Engineer: The target is a sulfurtransferase TusA family protein from an unclassified Bartonella.

Target sequence: MAGFLKPIIYDLRGLKCPMPILKTARRLKNLASGDRLTILSDDPLAEQDFKDLCCKYHLKFDYHHRTGHIAFTIIVT

Starting nanobody, numbered sequentially: QVQLVETGGGLVQAGGSLRLSCVASGGSFIPLYMGWFRQAPGKERDFVAGILFSIGFDYYQDSVKGRFTISRDNAKNTVYLQMNSLKPEDTAVYYCKAIFHERGDPDDFSDVWGRGTLVTVSS

Modelled complex:
């Protein structure tokens, strides 16, 4: 069996607060359990905002810093 | 056509409290988001607090967590910012922002800013 899922990439670079968190919350509502959403953002508030959102709704997540942006992955449950 | 009017600013001593109000009018729709931003002299406009209407999620800049609370009036397109334990660093013009989508395209967002209300916190 294949052991990994490909994440859906949602590129929100260039958008400033509150658009990254607003668009992310709306996108998550249209995903099924087990889907992976990777958001790209260069808004300095995005990392903490996404963490707060995920903690509130008990969503698993990870993230990686890249040059000039963050790649934040949320696992829909 | 949507207009935002902020009220409640003023002069207050450090440690005091103020309550800002923002009323959205001129539209027949519910906003997706309303929030507060502030701009101190010589600084860029910074996020303070926001609320995502569809899921009821309120969130805050770290420097105001525990001191400021954003809330909404369930009957109106109105948000409030309760500001407690005010510090001189909180002195700024406070702006309300609302975001809504245009009909016919759920990904076509419009935003509007209010004119701002001045908050001055003296030591």
């Amino acid at each position: 069996m294949a052991g990994f899922l490909k994440p859906i990439i949602y590129d929100l670079r260039g958008l400033k607060c509150p658009m990254p968190i607003l668009k992310t919350a709306r996108r998550l509502k249209n995903l099924a359990s087990g889907d992976r959403l990777t958001i790209l953002s260069d808004d300095p508030l995005a990392e903490q905002d996404f963490k707060d959102l995920c903690c509130k709704y008990h969503l698993k997540f990870d993230y990686h810093h890249r040059t000039g942006h963050i790649a934040f992955t949320i696992i829909v449950t | 056509q949507v207009q935002l009017v902020e009220t409640g600013g003023g002069l207050v001593q450090a440690g005091g409290s103020l309550r800002l109000s923002c009323v959205a009018s001129g539209g027949s729709f519910i906003p997706l988001y309303m929030g507060w931003f502030r701009q101190a002299p010589g600084k860029e406009r910074d996020f303070v607090a926001g609320i995502l209407f569809s899921i009821g999620f309120d969130y805050y800049q770290d420097s105001v967590k525990g001191r400021f609370t954003i809330s909404r009036d369930n009957a109106k397109n109105t948000v409030y910012l309760q500001m407690n334990s005010l510090k001189p660093e909180d002195t700024a013009v406070y702006y309300c922002k609302a975001i809504f989508h245009e009909r016919g395209d759920p990904d076509d967002f419009s935003d509007v800013w209010g004119r701002g209300t001045l908050v001055t916190v003296s030591s």

Analyst: Every structure and outcome here is computed, not measured.

Engineer: What comes of changing the binder's tyrosine 33 to tryptophan and serine 110 to asparagine?

Analyst: Tyr33 in CDR1 rests on target Pro18, while Ser110 in CDR3 has no steady contact. Predicted binding is stronger, and this mutant becomes the running best. Trp33 reaches target Leu22 as well, though binder Lys97 leaves Pro18. Asn110 stays free, so the larger ring is the likelier contributor, but the mutations are not separated.

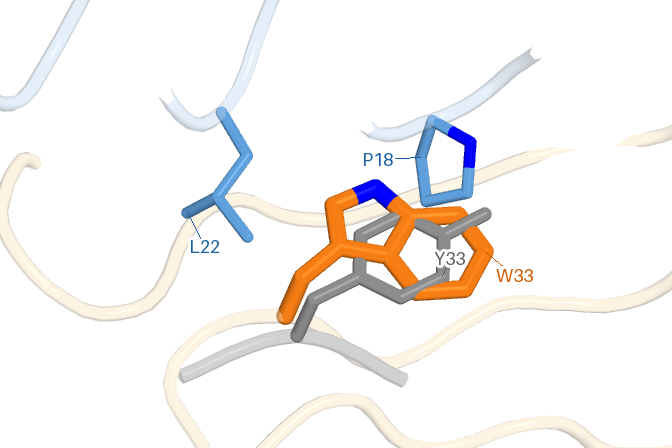
Tyrosine 33 to tryptophan beside target Pro18 and Leu22, with the old side chain gray, the new orange and the target blue. Dashes in these pictures mark polar contacts in a single prediction; the text counts only contacts that most of the models share.

Engineer: How about leucine 32 to methionine with isoleucine 99 to threonine?

Analyst: Both original residues touch target Leu22, and Ile99 in CDR3 also covers Pro18. The mutant is far inferior by the score. Met32 adds target Arg26, but Thr99 loses Pro18. A polar group may suit this hydrophobic patch poorly.

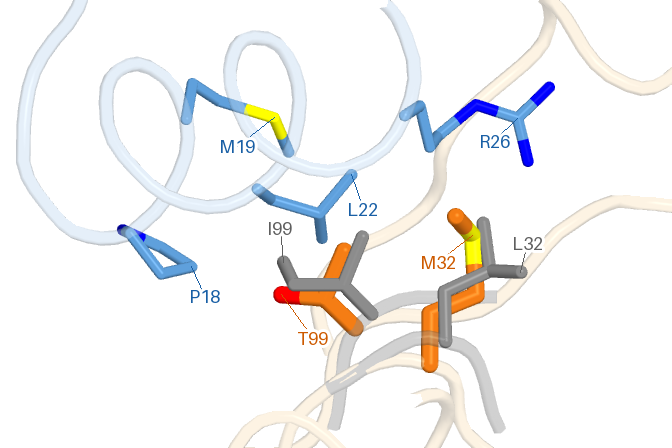
Isoleucine 99 to threonine and leucine 32 to methionine, near target Pro18, Leu22 and Arg26.

Engineer: And tryptophan 33 to asparagine, serine 54 to glutamate and phenylalanine 109 to aspartate?

Analyst: Trp33 covers target Pro18 and Leu22, Ser54 in CDR2 grazes Lys29, and Phe109 in CDR3 lies against Met19, Lys23 and Arg26. The calculation strongly disfavors this mutant and finds no reliable pose. Trading aromatic rings for small polar groups probably removes too much packing.

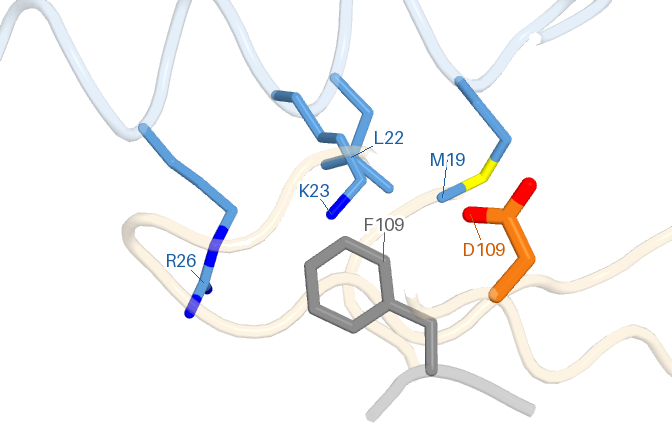
Phenylalanine 109 to aspartate, overlaid on the earlier pose by target Met19, Lys23 and Arg26.

Engineer: What about tryptophan 33 to glutamine, leucine 52 to phenylalanine and tyrosine 59 to asparagine?

Analyst: Trp33 sits on target Pro18 and Leu22. In CDR2, Leu52 meets target Ile21 and Leu22, and Tyr59 meets Ile21 and Asp49. Predicted binding is much weaker, with no trustworthy placement. Lost rings or crowding at 52 could be responsible.

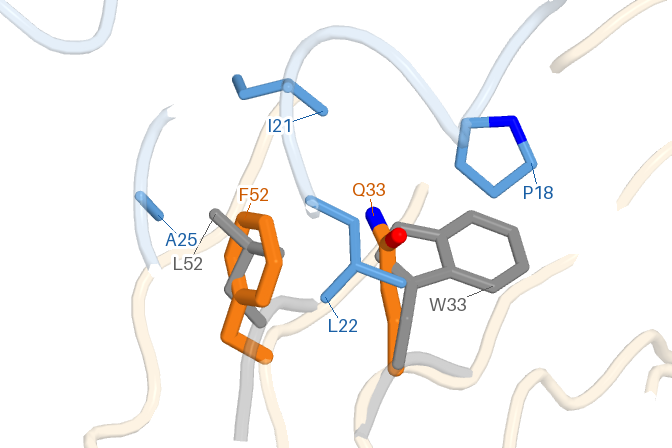
Leucine 52 to phenylalanine and tryptophan 33 to glutamine, overlaid on the earlier pose by target Pro18, Ile21 and Leu22.

Engineer: Proline 106 to glutamate with phenylalanine 109 to tyrosine?

Analyst: In CDR3, Pro106 has a backbone hydrogen bond to target Arg26, which Phe109 touches along with Met19 and Lys23. The score is essentially unchanged, so the running best stands. Glu106 keeps the backbone bond, which needs no particular side chain. Tyr109 keeps the packing and adds a hydrogen bond to Arg26, without evident net benefit.

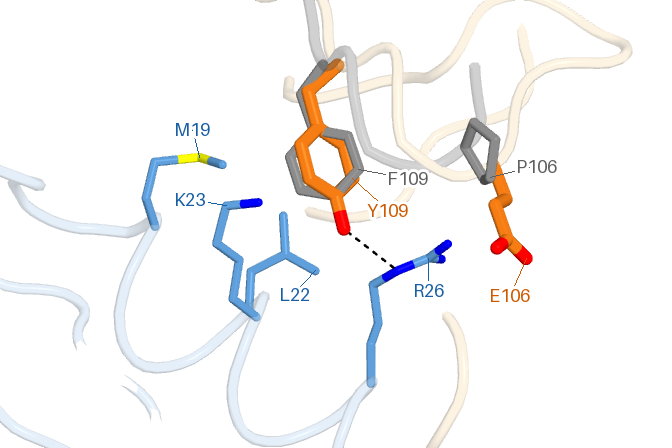
Phenylalanine 109 to tyrosine and proline 106 to glutamate, near target Met19, Lys23 and Arg26.

Engineer: Phenylalanine 57 to isoleucine with proline 106 to aspartate?

Analyst: Phe57 in CDR2 nestles among target Ile21, Asp52, Leu53, Lys56 and Tyr57, and Pro106 bonds to Arg26. The modelled interaction gets far weaker, and its geometry is uncertain. Since position 106 has accepted an acidic residue, losing the ring is the likelier cause.

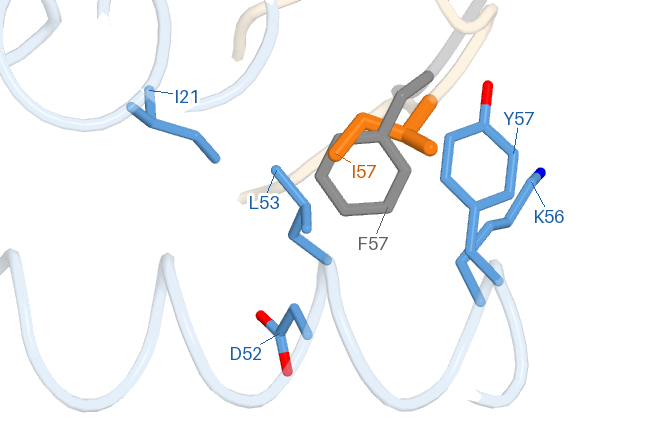
Phenylalanine 57 to isoleucine among target Ile21, Leu53, Lys56 and Tyr57.

Engineer: Phenylalanine 57 to serine with isoleucine 99 to lysine?

Analyst: Phe57 fills that same helical site, and Ile99 covers target Pro18 and Leu22. This mutant is heavily disfavored by the calculation, which yields no dependable complex. Serine probably leaves a gap, while lysine brings charge to a nonpolar surface.

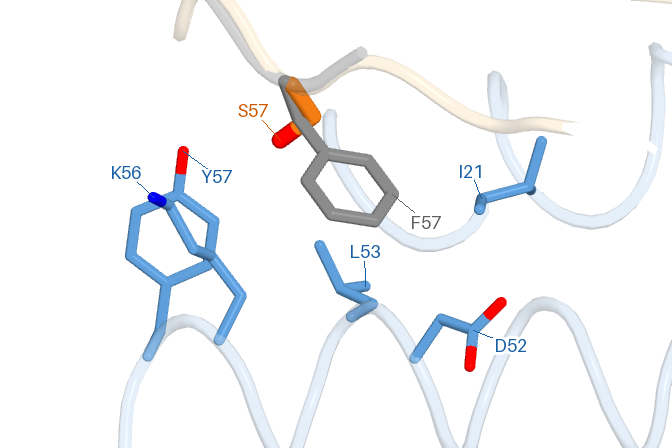
Phenylalanine 57 to serine, overlaid on the earlier pose by target Ile21, Leu53 and Lys56.

Engineer: What happens with isoleucine 99 to leucine and histidine 101 to tyrosine?

Analyst: Ile99 touches target Pro18 and Leu22, whereas His101 in CDR3 has no lasting partner. Predicted binding is weaker. Leu99 keeps only Pro18, and Tyr101 stays free. Binder Phe109 loses target Lys23 and Arg26, although binder Asp107 gains a salt bridge to Arg26. Different branching at 99 may unsettle the loop.

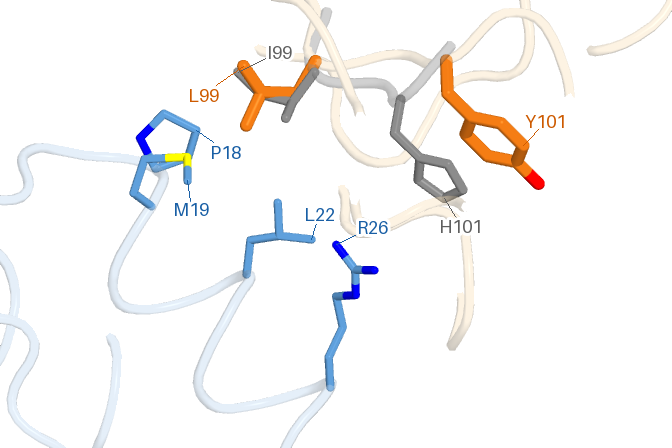
Isoleucine 99 to leucine and histidine 101 to tyrosine, with target Pro18, Leu22 and Arg26.

Engineer: Phenylalanine 57 to valine with isoleucine 99 to serine?

Analyst: Phe57 occupies the site around target Ile21 and Leu53, and Ile99 spans Pro18 and Leu22. By the score this is far inferior, and no convincing pose emerges. Both replacements may be too small to cover their patches, and serine is also polar.

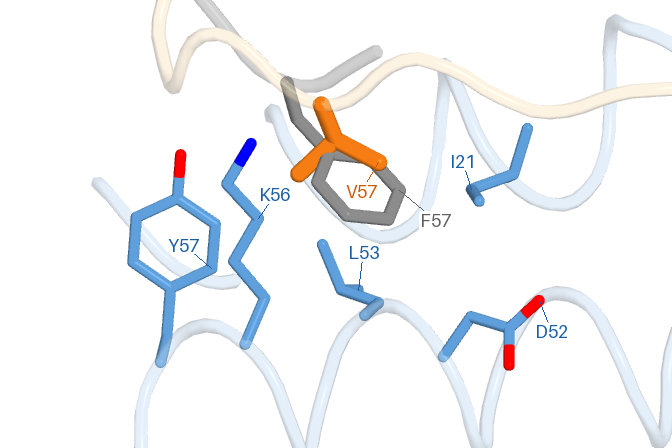
Phenylalanine 57 to valine among target Ile21, Leu53 and Lys56.

Engineer: Tryptophan 33 to valine with phenylalanine 57 to leucine?

Analyst: These rings cover target Pro18 and Leu22, and the site around Leu53, respectively. Predicted binding is far weaker, with the placement unresolved. Both replacements are hydrophobic, which suggests that size or ring shape matters in at least one position.

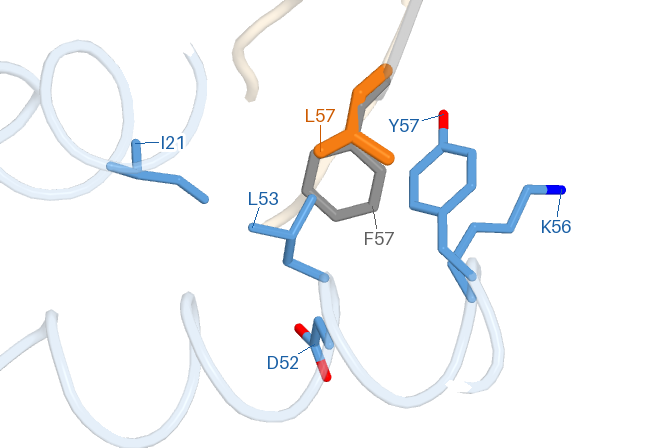
Phenylalanine 57 to leucine, overlaid on the earlier pose by target Ile21, Leu53 and Lys56.

Engineer: How about phenylalanine 57 to tyrosine, tyrosine 59 to glycine and phenylalanine 109 to isoleucine?

Analyst: Phe57 and Tyr59 share target Ile21, and Phe109 lies along Met19, Lys23 and Arg26. The modelled interaction gets weaker. The binder's new Tyr57 hydrogen-bonds to target Asp49 but loses target Lys56 and Tyr57, while Gly59 and Ile109 only brush the surface. The lost packing seems to outweigh the new bond.

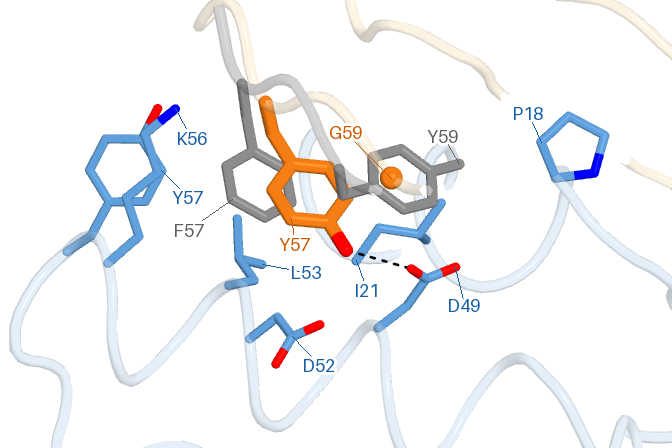
Phenylalanine 57 to tyrosine and tyrosine 59 to glycine, near target Ile21, Asp49 and Leu53.

Engineer: And proline 31 to isoleucine, serine 54 to glutamate and isoleucine 99 to valine?

Analyst: Pro31 in CDR1 has no steady contact, Ser54 grazes target Lys29, and Ile99 covers Pro18 and Leu22. This mutant is superior by the score and becomes the running best. Glu54 forms a salt bridge with Lys29, Val99 adds target Met19, and Ile31 stays free. Charge pairing and a better nonpolar fit may both help, despite binder Ile55 losing its backbone hydrogen bond to target Tyr57.

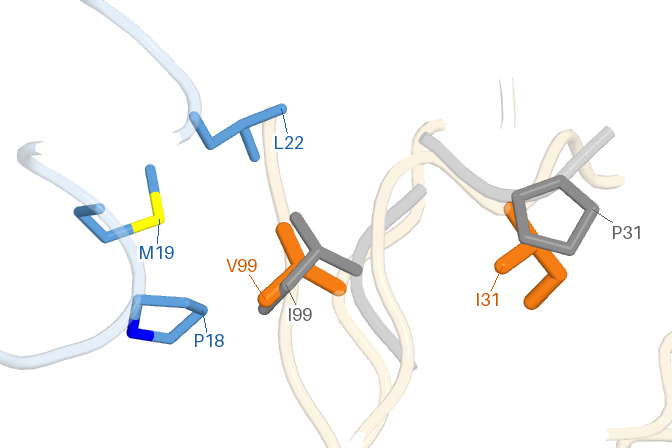
Isoleucine 99 to valine and proline 31 to isoleucine, with target Pro18, Met19 and Leu22.

Engineer: Tryptophan 33 to aspartate, aspartate 107 to glutamate and phenylalanine 109 to tyrosine?

Analyst: Trp33 now rests on target Pro18, Asp107 in CDR3 skims Arg26, and Phe109 contacts Met19, Leu22, Lys23 and Arg26. The calculation strongly disfavors the mutant. The binder shifts, with Asp33 and Glu107 disengaged and Tyr109 moved to target Ile9. Replacing the ring over Pro18 with a charge is a plausible trigger.

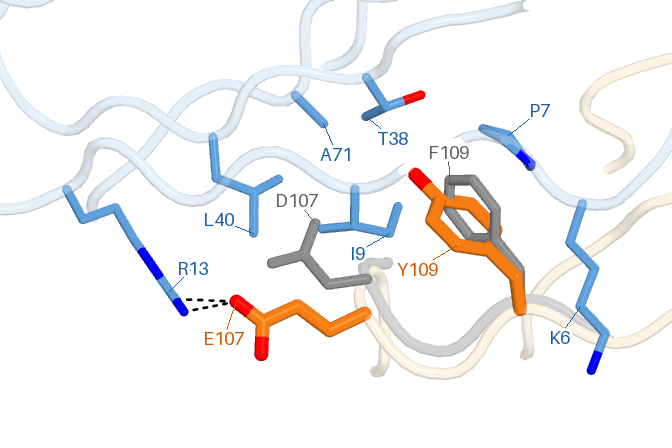
Phenylalanine 109 to tyrosine and aspartate 107 to glutamate, with the old binder overlaid on the new pose by target Pro7, Ile9 and Arg13.

Engineer: Leucine 52 to glutamate with phenylalanine 57 to isoleucine?

Analyst: Leu52 touches target Leu22, and Phe57 meets target Asp52, Leu53, Lys56 and Tyr57. Predicted binding is much weaker. Glu52 hardly reaches Leu22, Ile57 retains only Lys56, and framework Lys65 loses its salt bridge to target Asp52. CDR2 apparently no longer fills its site.

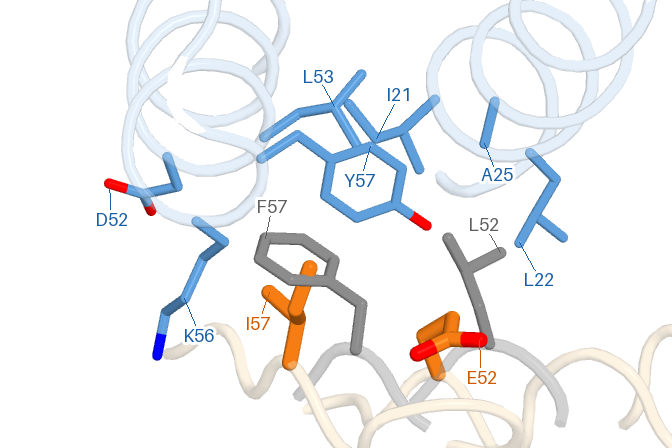
Phenylalanine 57 to isoleucine and leucine 52 to glutamate, near target Leu22, Asp52 and Lys56.

Engineer: What of leucine 52 to alanine, lysine 97 to glutamate and aspartate 107 to asparagine?

Analyst: Leu52 meets target Leu22, Lys97 in CDR3 hydrogen-bonds to the backbone of target Cys17, and Asp107 skims Arg26. The mutant is far inferior by the score and has no credible pose. Reduced packing at 52 or charge reversal at 97 could explain it.

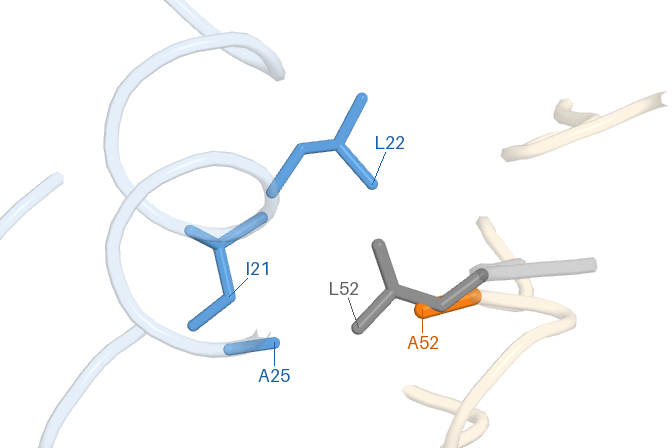
Leucine 52 to alanine beside target Ile21, Leu22 and Ala25.

Engineer: Aspartate 58 to leucine, histidine 101 to threonine and phenylalanine 109 to tyrosine?

Analyst: Neither Asp58 in CDR2 nor His101 holds a contact, while Phe109 lies on target Met19, Leu22, Lys23 and Arg26. The modelled interaction gets stronger, making this the running best. Tyr109 keeps that packing and hydrogen-bonds to Arg26, which binder Leu32 and Glu54 now also press against. The same tyrosine brought no net gain alongside Glu106, so Leu58 and Thr101 may help indirectly, though neither has a steady contact.

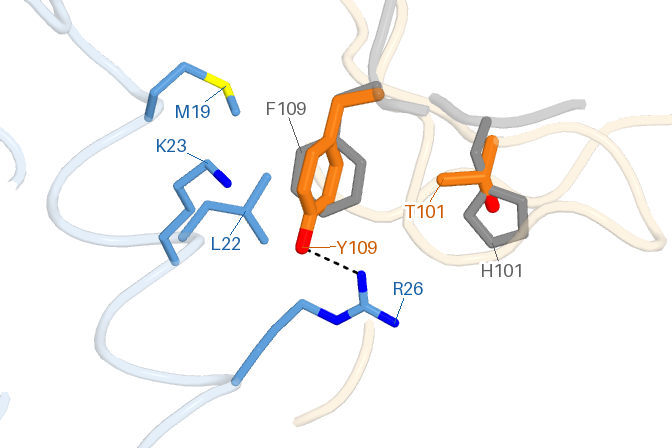
Phenylalanine 109 to tyrosine and histidine 101 to threonine, with target Met19, Lys23 and Arg26.

Engineer: Leucine 52 to tyrosine with glutamate 54 to proline?

Analyst: Leu52 sits against target Ile21 and Leu22, and Glu54 forms salt bridges with Arg26 and Lys29. Predicted binding is far weaker, with no reliable arrangement. Proline cannot pair with those charges and may distort the loop, while tyrosine may be too bulky.

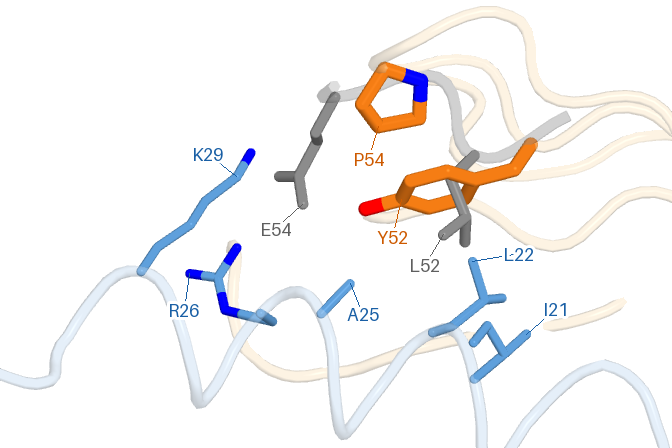
Leucine 52 to tyrosine and glutamate 54 to proline, near target Ile21, Leu22, Arg26 and Lys29.

Engineer: And leucine 32 to glutamine, isoleucine 55 to asparagine and valine 99 to isoleucine?

Analyst: Leu32 touches target Leu22 and Arg26, Ile55 in CDR2 has packing and a backbone hydrogen bond with target Tyr57, and Val99 covers Pro18, Met19 and Leu22. The mutant is strongly disfavored by the calculation. Gln32 and binder Glu54 both lose Arg26, and Asn55 loses the backbone bond. Ile99 keeps valine's contacts, so the polar substitutions look the likelier cause.

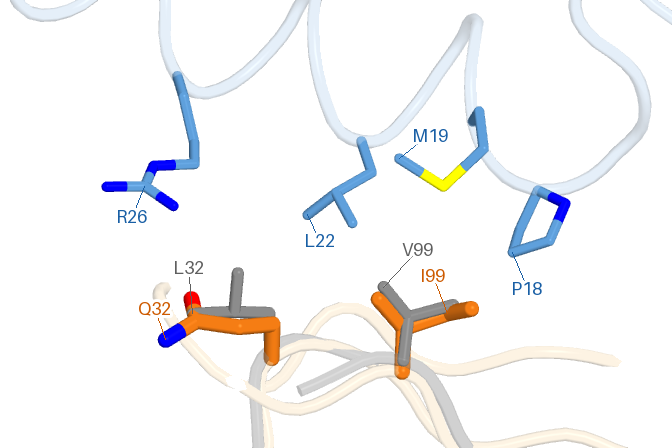
Valine 99 to isoleucine and leucine 32 to glutamine, near target Pro18, Leu22 and Arg26.

Engineer: Which design is best overall?

Analyst: The one carrying Ile31, Trp33, Glu54, Leu58, Val99, Thr101, Tyr109 and Asn110. Its predicted binding is far stronger than the starting nanobody's, and its interface is modelled with confidence.

Its sequence: QVQLVETGGGLVQAGGSLRLSCVASGGSFIILWMGWFRQAPGKERDFVAGILFEIGFLYYQDSVKGRFTISRDNAKNTVYLQMNSLKPEDTAVYYCKAVFTERGDPDDYNDVWGRGTLVTVSS

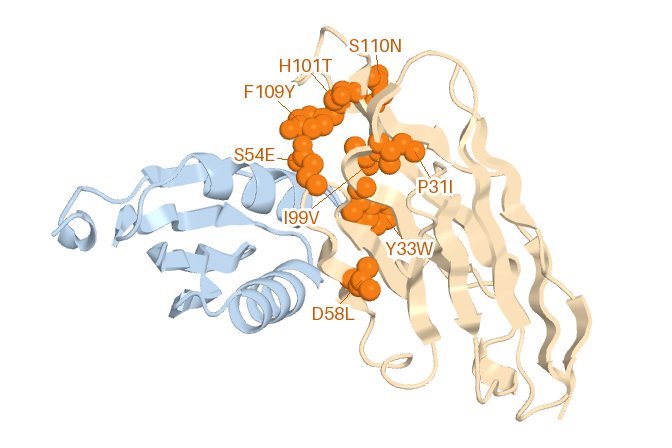
The whole complex, with the target pale blue, the binder pale orange and side chains that differ from the start as orange spheres.

Engineer: What does this target want from a binder?

Analyst: The predictions favor hydrophobic cover over target Pro18, Met19, Ile21 and Leu22, from tryptophan at binder position 33, leucines at 32 and 52, and valine at 99. They favor phenylalanine at 57 between the target's helices, flanked by binder Ile55 and Tyr59. At the basic edge, glutamate at 54 pairs with target Arg26 and Lys29, and tyrosine at 109 offers packing and a hydrogen bond. In the unchanged framework, Phe37 and Phe47 cover target Cys17, and Lys65 pairs with target Asp52.

Because the mutations come in groups, individual preferences remain inferences. The predictions disfavor mutants that remove the rings at 33, 57, 59 or 109, put polar residues at 99, or replace Leu52 with something bulkier, smaller or charged.